The target is the copper chaperone PCu(A)C from Sulfuriflexus.

Target sequence: MNRPFIFLALLANLLFSPLSRASELSIEDAWIREAPPVSKVQAAYMLIHNRSSDDIAITSASSPLFTRIEFHRTEMTNGLMRMLQEDTLTIPAKGEKHLQPDGTHMMLFNPQRPLKAGDKVPVTLRLGEHGNFAFEVTVKKAGDEAHHPHQHH

Starting nanobody, numbered sequentially along the chain: QVQLQESGGGLVQAGGSLRLSCAASGRTFDIFAVGWFRQAPGKEREFVATVITVLDYTVYADFVKGRFTLSRDNAKNMVYLQMNSLKPEDTAVYYCGANLFGGSVNDPRTFDYWGQGTQVTVSS

Modelled complex:
């Protein structure tokens, strides 16, 4: 009766191992820049922390509210400023990556409906062997005025 | 098809200010970047400032940084260039350009559509 107990304990340990790395990411200050209703692309910015002892590669991102999400980097090459797509975004072990306009940023293509400031957008990051990480991003107004947030009519 | 029209040029004394406007029409949702360039007689068209529309991020040429400010009114499809502390060497025809397909945003050769230009003359 007590001999099968050892096998059950080993199996329970295997069931919990592979998903712990996704929980070691955290997202800070995430927002999607509001765009005119006819726009086919929007940008998102955030700070991604990796609290694990391994580099974490983000191999893709998705949202049900967009047809496609890509990572891009703004860089200077031979005096020319360009935007280049990145296939994989690596967050260093015990480190962070800041997504911002003059560096790496997230591009969200073909919104399924116009998105307004205050709207919440679910985003899923695929981390290859480390599983998936899901979080929520708020749409915010571009070019904040000095006086008032935009009022709903 | 994108159409661009500049306005707001003119004659101003050194130290003065002007605000240039660029009105965009047509398939404006395809625009990746809108830029201001200038051309003095006998010189090549020179980068001044460009906004990458999806990022709302503006790149300025070193020589105008701090004196010129690019801004937008998306509801009106307008791009503005506020030019302060103008100098005689700022005298040029100023062009608004649209880049639809990306690539470089400070190279006039990557811009697909241009306005007719507006003359800015700064007297001493």
């Amino acid at each position: 009766m007590n001999r099968p107990f050892i096998f059950l304990a080993l199996l329970a340990n295997l069931l919990f191992s592979p998903l712990s790395r996704a929980s070691e990411l955290s997202i800070e200050d995430a927002w999607i820049r509001e765009a005119p209703p006819v726009s086919k692309v929007q940008a998102a910015y955030m700070l991604i922390h990796n609290r694990s002892s391994d580099d974490i590669a983000i191999t893709s991102a998705s949202s049900p509210l967009f047809t496609r999400i890509e990572f891009h980097r703004t860089e200077m090459t031979n005096g020319l400023m360009r935007m280049l797509q990145e296939d994989t975004l690596t967050i260093p072990a015990k480190g962070e990556k800041h997504l911002q306009p003059d560096g790496t940023h997230m591009m969200l293509f073909n919104p399924q409906r116009p998105l307004k400031a205050g709207d919440k957008v679910p985003v899923t990051l695929r981390l290859g062997e480390h599983g998936n990480f899901a979080f929520e991003v708020t749409v915010k107004k571009a070019g904040d005025e000095a006086h008032h947030p935009h009022q709903h009519h | 098809q994108v159409q661009l029209q500049e306005s707001g040029g003119g004659l101003v004394q050194a130290g003065g200010s002007l605000r240039l406007s660029c009105a965009a029409s047509g398939r404006t949702f395809d625009i990746f970047a809108v830029g201001w360039f200038r051309q003095a007689p006998g010189k090549e068209r020179e980068f001044v400032a460009t906004v990458i529309t999806v990022l709302d991020y503006t790149v300025y040429a070193d020589f105008v940084k701090g004196r010129f400010t690019l801004s937008r009114d998306n509801a009106k499809n307008m791009v503005y260039l506020q030019m302060n502390s103008l100098k005689p060497e700022d005298t040029a025809v100023y062009y608004c350009g649209a880049n639809l397909f990306g690539g470089s945003v400070n190279d006039p050769r990557t811009f697909d559509y241009w306005g007719q230009g507006t003359q800015v003359t700064v007297s001493s």

Every structure and binding outcome here is a computed prediction rather than a measurement.

The first candidate, Tyr57→Leu in the binder's CDR2, leaves the predicted hold on the target tighter than that of the starting design. The start has no reliable docking position, whereas Leu57 settles against the target's loop residues Pro101 and Asp102. A compact aliphatic side chain probably fits beside the proline better than a phenol ring does. This becomes the running best.

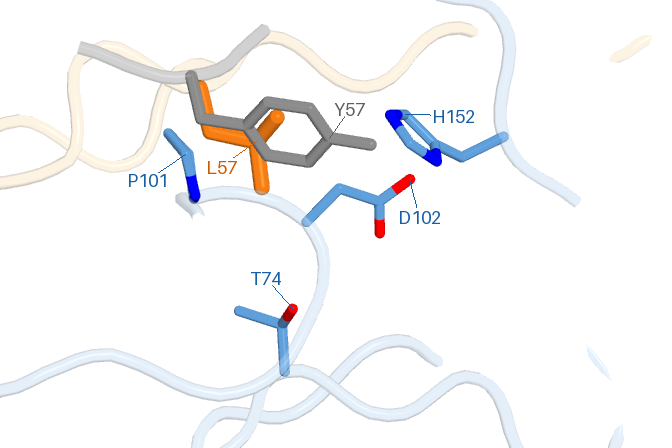
Tyr57→Leu near the target's Pro101 and Asp102, with the old side chain in gray, the new one in orange and target residues in blue. In every panel, a dashed line is a polar contact in that particular model; a bond that most other predictions lack is treated as absent in the text.

Asp56→Ile, one position earlier, sharply weakens predicted affinity. Asp56 rests against the target's Arg33 and forms a salt bridge with it, but with isoleucine the binder no longer docks convincingly. The substitution removes a charge and adds branched, greasy bulk, and either could be responsible.

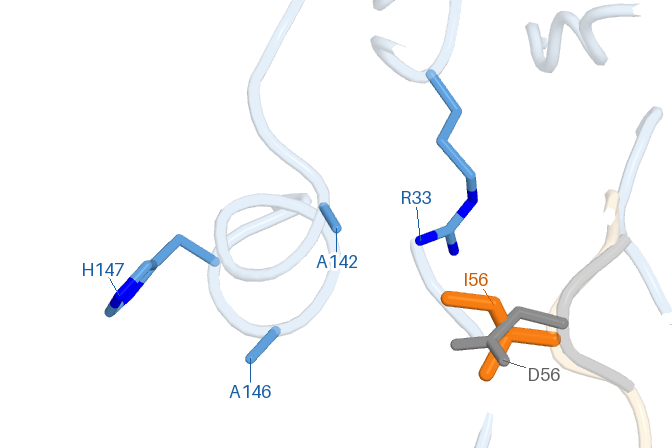
Asp56→Ile with the target's Arg33, Ala146 and His147.

Grafting Val54→Ile onto the running best loosens its modelled grip. The binder's Val54 nestles against Val41, Gln42 and Met107 on the target's strands, and the isoleucine version finds no dependable pose. Only a methylene group has been added, which suggests there is little spare room here.

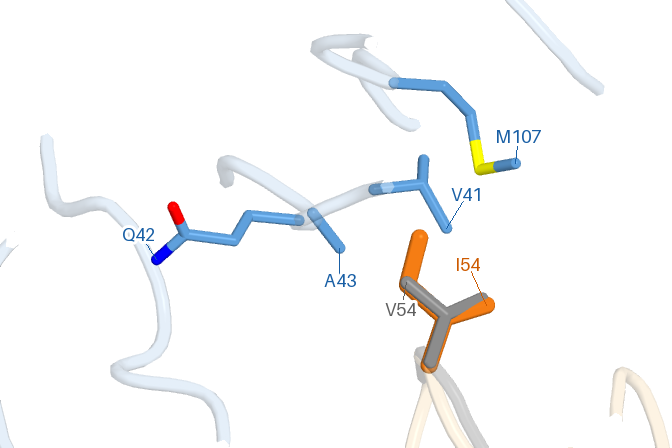
Val54→Ile among the target's Val41, Gln42, Ala43 and Met107.

The predicted consequence of Leu55→Ser is greatly weakened binding. Leu55 lies against the target's Met83 and His105, and with serine the docking becomes uncertain. A short, polar side chain presumably cannot cover the surface that leucine does.

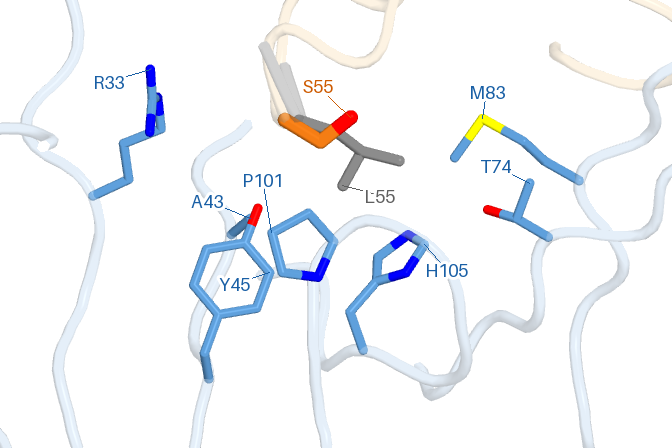
Leu55→Ser with nearby target residues, including Tyr45, Met83 and His105.

Introduced into the running best, the CDR3 substitutions Phe101→Tyr/Gly103→Glu/Ser104→Thr produce a gain in predicted binding. Gly103 and Ser104 only graze the target strand running from Leu80 to Met83. Now Glu103 makes a backbone-to-backbone hydrogen bond with Met83, and Thr104 leans on Leu80. The binder's residue 101 has no lasting contact before or after. Closer pairing with the strand is a plausible explanation, though no single substitution can take the credit. All three are carried forward.

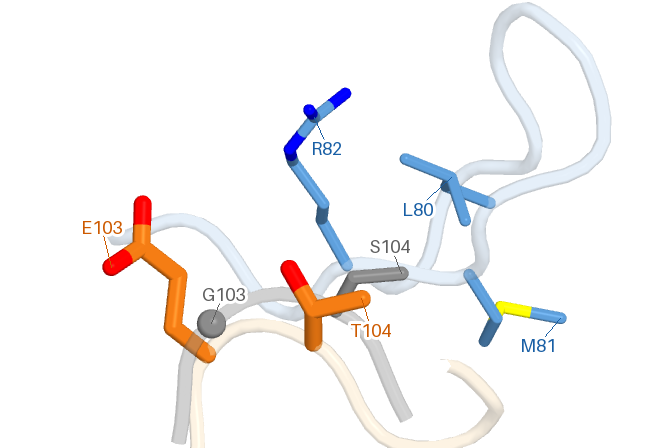
Gly103→Glu and Ser104→Thr beside the target's Leu80, Met81 and Arg82.

Thr53→Ile/Leu57→Gln/Glu103→Thr weakens computed binding severely. The binder's residue 53 loses a glancing touch with the target's Arg33, while Thr103 keeps the backbone bond to Met83. Gln57 still meets Asp102 but gives up Pro101. Losing that nonpolar contact may matter, although its effect cannot be separated from the other changes.

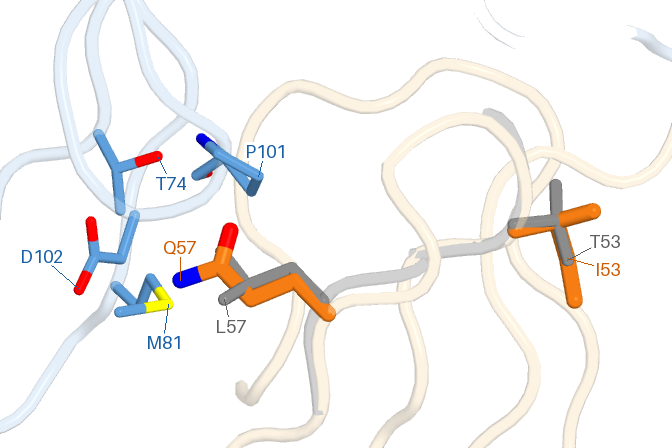
Leu57→Gln and Thr53→Ile with the target's Thr74, Met81, Pro101 and Asp102.

Phe32→Gln, in CDR1, leaves the binder's modelled hold tighter than the running best's. Both side chains touch the target's Met83, so the visible differences lie elsewhere. The binder's Ile52 now reaches Met83 too, and Leu55 gains side-chain contact with Tyr45 and Pro101 while losing its backbone hydrogen bond to Tyr45. Replacing a rigid ring with a slimmer, flexible side chain may let CDR2 seat more closely. Gln32 joins the running best.

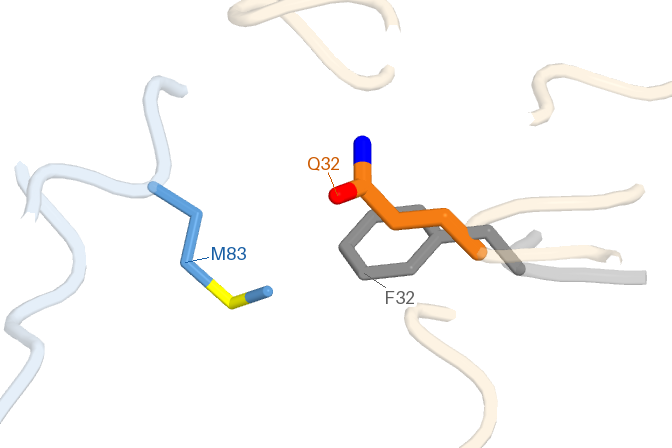
Phe32→Gln beside the target's Met83.

With Leu55→Tyr, predicted affinity falls steeply. Leucine sits against the target's Tyr45, Pro101 and His105. Tyrosine leaves Tyr45, reaches Ala43, Thr74 and Met107, and adds a hydrogen bond to His105. The extra contacts do not explain the loss, but the site may favor leucine's shape over a long, flat ring.

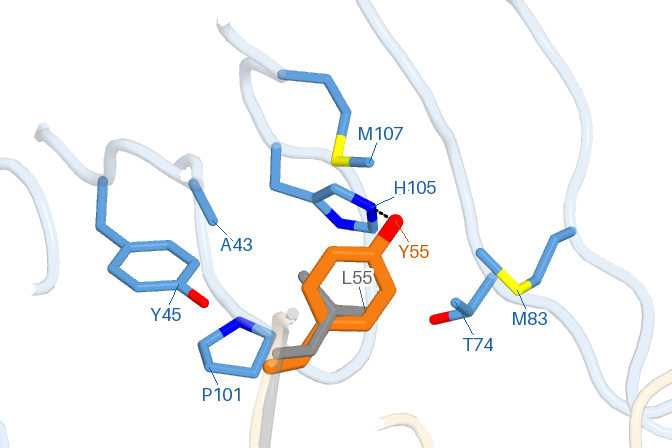
Leu55→Tyr among target residues including Tyr45, Thr74, Pro101, His105 and Met107.

Grafting Val54→Phe/Asp56→Gly/Val105→Pro onto the running best loosens its predicted grip, and the pose shifts. Phe54 keeps the target's Val41 and Met107 but trades Gln42 and Ala43 for Met83. Gly56 cannot form the Arg33 salt bridge, and Pro105, lacking an amide hydrogen, loses valine's backbone bond to Met81. The binder's Gln32 also leaves Met83, and Leu55 swaps its side-chain contacts with Tyr45 and Pro101 for a backbone bond to Tyr45. Any of the substitutions could contribute.

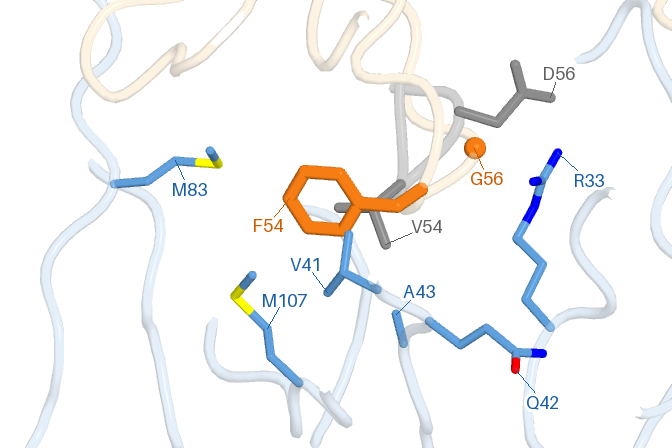
Val54→Phe and Asp56→Gly with target residues including Arg33, Val41, Met83 and Met107.

The consequence of Leu55→Pro is much weaker computed binding. Proline retains leucine's target partners and adds Met83. Nearby, the binder's Asp56 gains a backbone hydrogen bond to Tyr45 and Leu57 reaches Thr74, while Ile52 loses Met83. These contacts offer no clear cause, though proline's ring may constrain the loop unfavorably. Nonpolar character alone does not seem to be enough here.

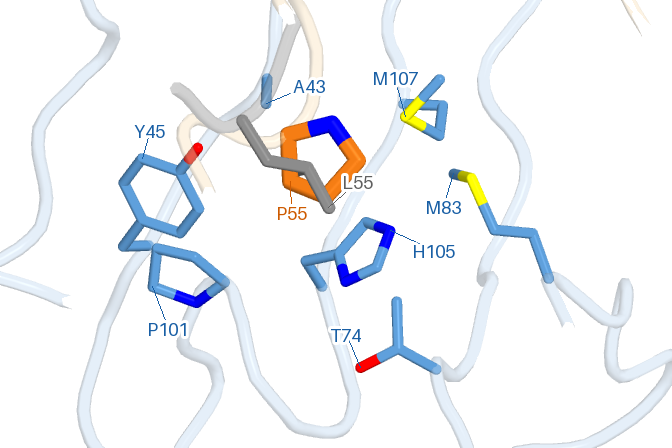
Leu55→Pro with target residues including Tyr45, Met83, Pro101 and His105.

Introduced into the running best, Glu103→Asp/Thr104→Ser/Asp107→Asn produces a large loss in predicted binding. In the current pose, Glu103 lies along the target's Arg82 and forms a salt bridge with it. Aspartate keeps only the backbone bond to Met83, perhaps because it is too short to reach the arginine. Ser104 adds a hydrogen bond to the Met81 backbone, where threonine now makes only slight contact, and Asn107 stays against Leu80. The lost bridge is a suspect, but it is not tested alone.

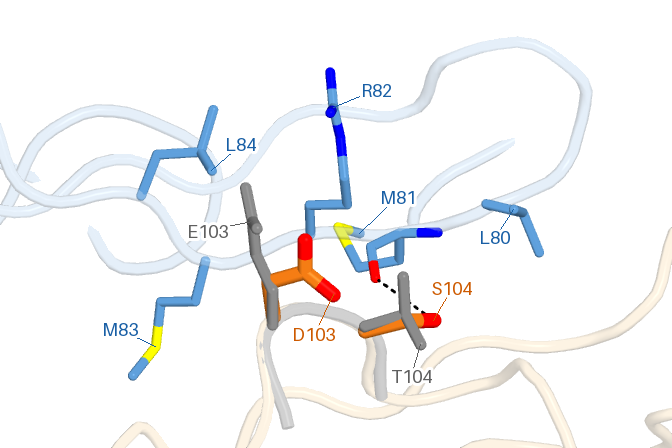
Glu103→Asp and Thr104→Ser along the target strand from Leu80 to Leu84.

Val54→Ser/Thr104→Ser/Asp107→Phe greatly weakens modelled binding. Ser54 gives up valine's snug fit against the target's Val41, Gln42, Ala43 and Met107, making a backbone hydrogen bond to Arg33 instead, and Leu55 slips off Pro101. Ser104 again bonds to the Met81 backbone, while Phe107 keeps the Leu80 contact. The new polar bonds apparently do not make up for the vacated nonpolar patch, though the CDR3 changes may also carry a cost.

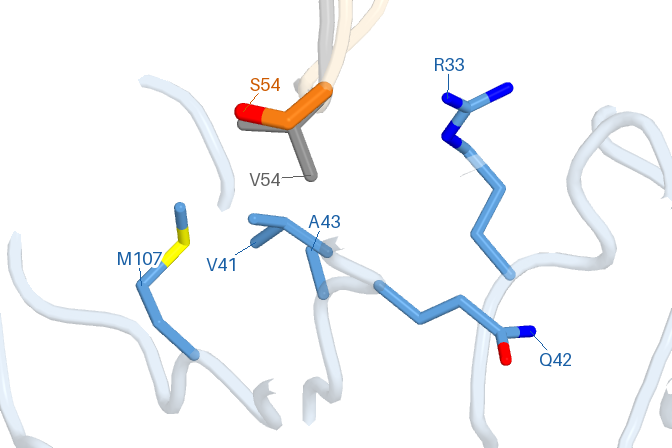
Val54→Ser with the target's Arg33, Val41, Gln42, Ala43 and Met107.

Leu55→Ser/Leu57→Ile/Asp107→Asn leaves the predicted hold far looser than that of the running best. Ile57 and Asn107 keep their predecessors' target contacts, but Ser55 loses His105 and merely brushes Arg33, Tyr45 and Pro101. Since this serine was already very costly alone, it is the likeliest cause.

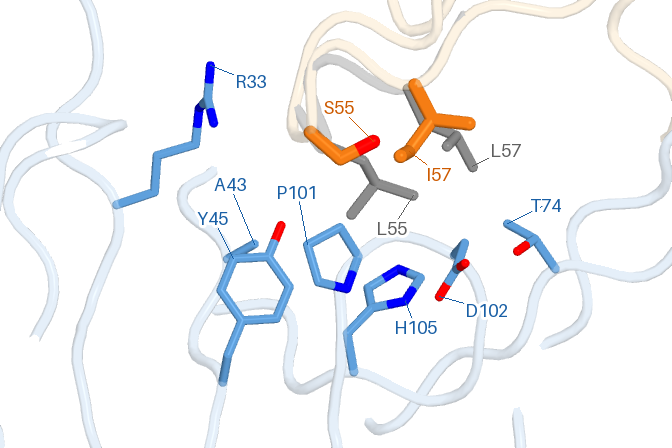
Leu55→Ser and Leu57→Ile with target residues including Tyr45, Pro101, Asp102 and His105.

For Gln32→Lys/Ile52→Gly/Leu57→Val, predicted affinity drops heavily, and no trustworthy pose emerges. In the running best, Gln32 and Ile52 both touch the target's Met83, while Leu57 covers Pro101 and Asp102. Adding a charge beside the methionine and trimming two hydrophobic side chains probably undermines both areas together.

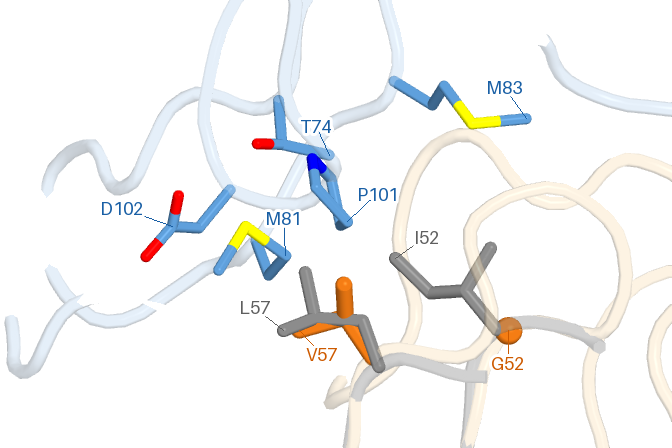
Leu57→Val and Ile52→Gly, laid onto the earlier design's pose, with target residues including Met83, Pro101 and Asp102.

Grafting Asp56→Ala onto the running best leaves its predicted grip about the same. Alanine still touches the target's Arg33, without the salt bridge, and makes a backbone-to-backbone hydrogen bond with Ala146 in the target's tail. The binder's Tyr60 adds a backbone bond to Gln151, while Leu55 loses Pro101. The bridge therefore looks dispensable, or at least replaceable, and the earlier trouble with isoleucine may have come from its bulk. The running best keeps Asp56.

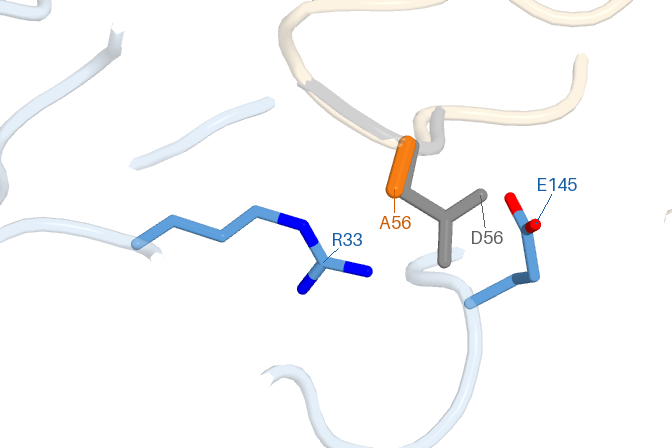
Asp56→Ala with the target's Arg33 and Glu145.

The computed consequence of Asp56→Glu/Thr104→Val/Asn106→Asp is far weaker binding, with no reliable docking. The binder's Asn106 rests on the target's Leu80 and Met81 and hydrogen-bonds to the backbone of Gly79 and Met81. Aspartate lacks asparagine's side-chain donor, so it may be unable to keep that arrangement. The longer Glu56 beside Arg33, or the hydroxyl lost at position 104, could also contribute.

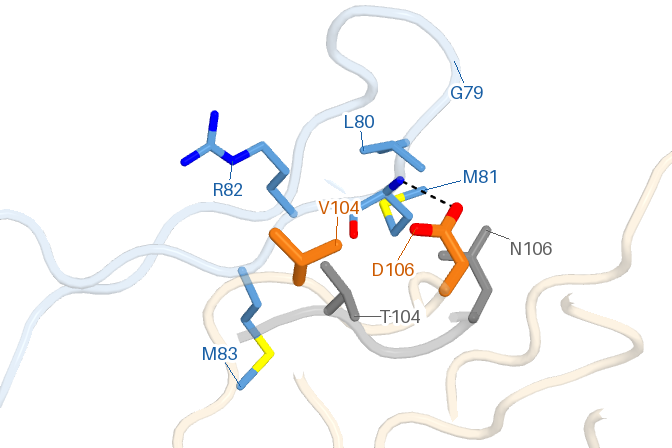
Asn106→Asp and Thr104→Val along the target's Gly79 to Met83.

Introduced into the running best, Gln32→Lys/Val34→Leu/Glu103→Gly produces a loss in predicted binding. Lys32 loses the target's Met83, the binder's Phe29 loses Lys40, and position 34 has no persistent contact either way. Gly103 preserves the backbone bond to Met83 but has no side chain to engage Arg82. That bond has now survived threonine, aspartate and glycine, so any advantage of glutamate probably lies in its side chain.

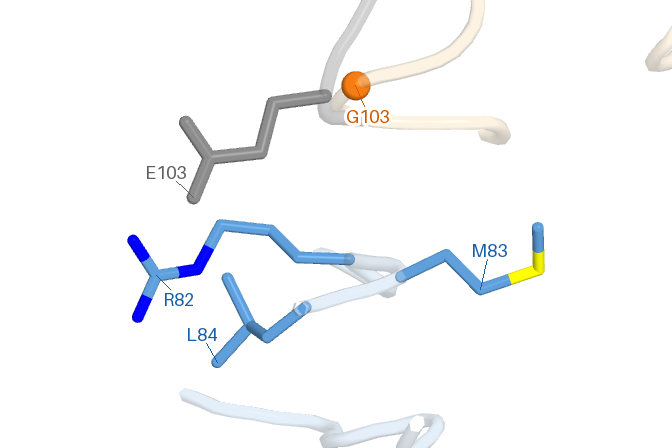
Glu103→Gly beside the target's Arg82, Met83 and Leu84.

The best design overall combines Phe32→Gln, Tyr57→Leu and Phe101→Tyr/Gly103→Glu/Ser104→Thr. It is predicted to bind far better than the start, with a confidently modelled interface.

Final sequence: QVQLQESGGGLVQAGGSLRLSCAASGRTFDIQAVGWFRQAPGKEREFVATVITVLDLTVYADFVKGRFTLSRDNAKNMVYLQMNSLKPEDTAVYYCGANLYGETVNDPRTFDYWGQGTQVTVSS

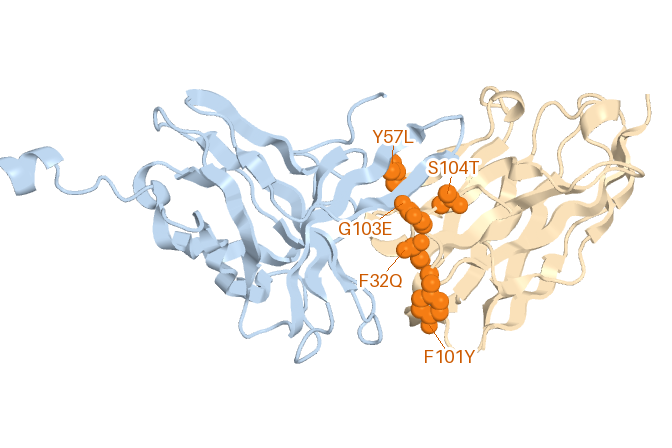
The whole final complex, with the target in pale blue, the binder in pale orange and side chains that differ from the start as orange spheres.

The predictions favor a binder whose CDR2 presents closely fitted aliphatic side chains: Val54 against the target's Val41, Gln42, Ala43 and Met107, Leu55 against Tyr45, Pro101 and His105, and Leu57 against Pro101 and Asp102. Position 56, beside Arg33, does about equally well with aspartate or alanine. The target's Met83 is best met by Gln32, in preference to phenylalanine, along with Ile52. The binder's Phe29 on Val38 and Lys40, and its Val59 on Met81, add contacts that were never varied.

In CDR3, the predictions favor pairing with the target's Gly79 to Met83 stretch. Position 103 bonds to the Met83 backbone, with glutamate long enough to reach Arg82. Val105 supplies a backbone bond to Met81, Asn106 a polar amide for the Gly79 and Met81 backbone, and Asp107 a contact with Leu80. These preferences are less certain, because CDR3 substitutions were only tried in groups.

The clearest things to avoid are isoleucine at 54 or 56, serine, tyrosine or proline at 55, and tyrosine at 57. On the evidence of combined substitutions, lysine at 32, proline at 105 and aspartate at 106 also deserve caution. Against this target, the predictions reward a close fit more consistently than extra contacts.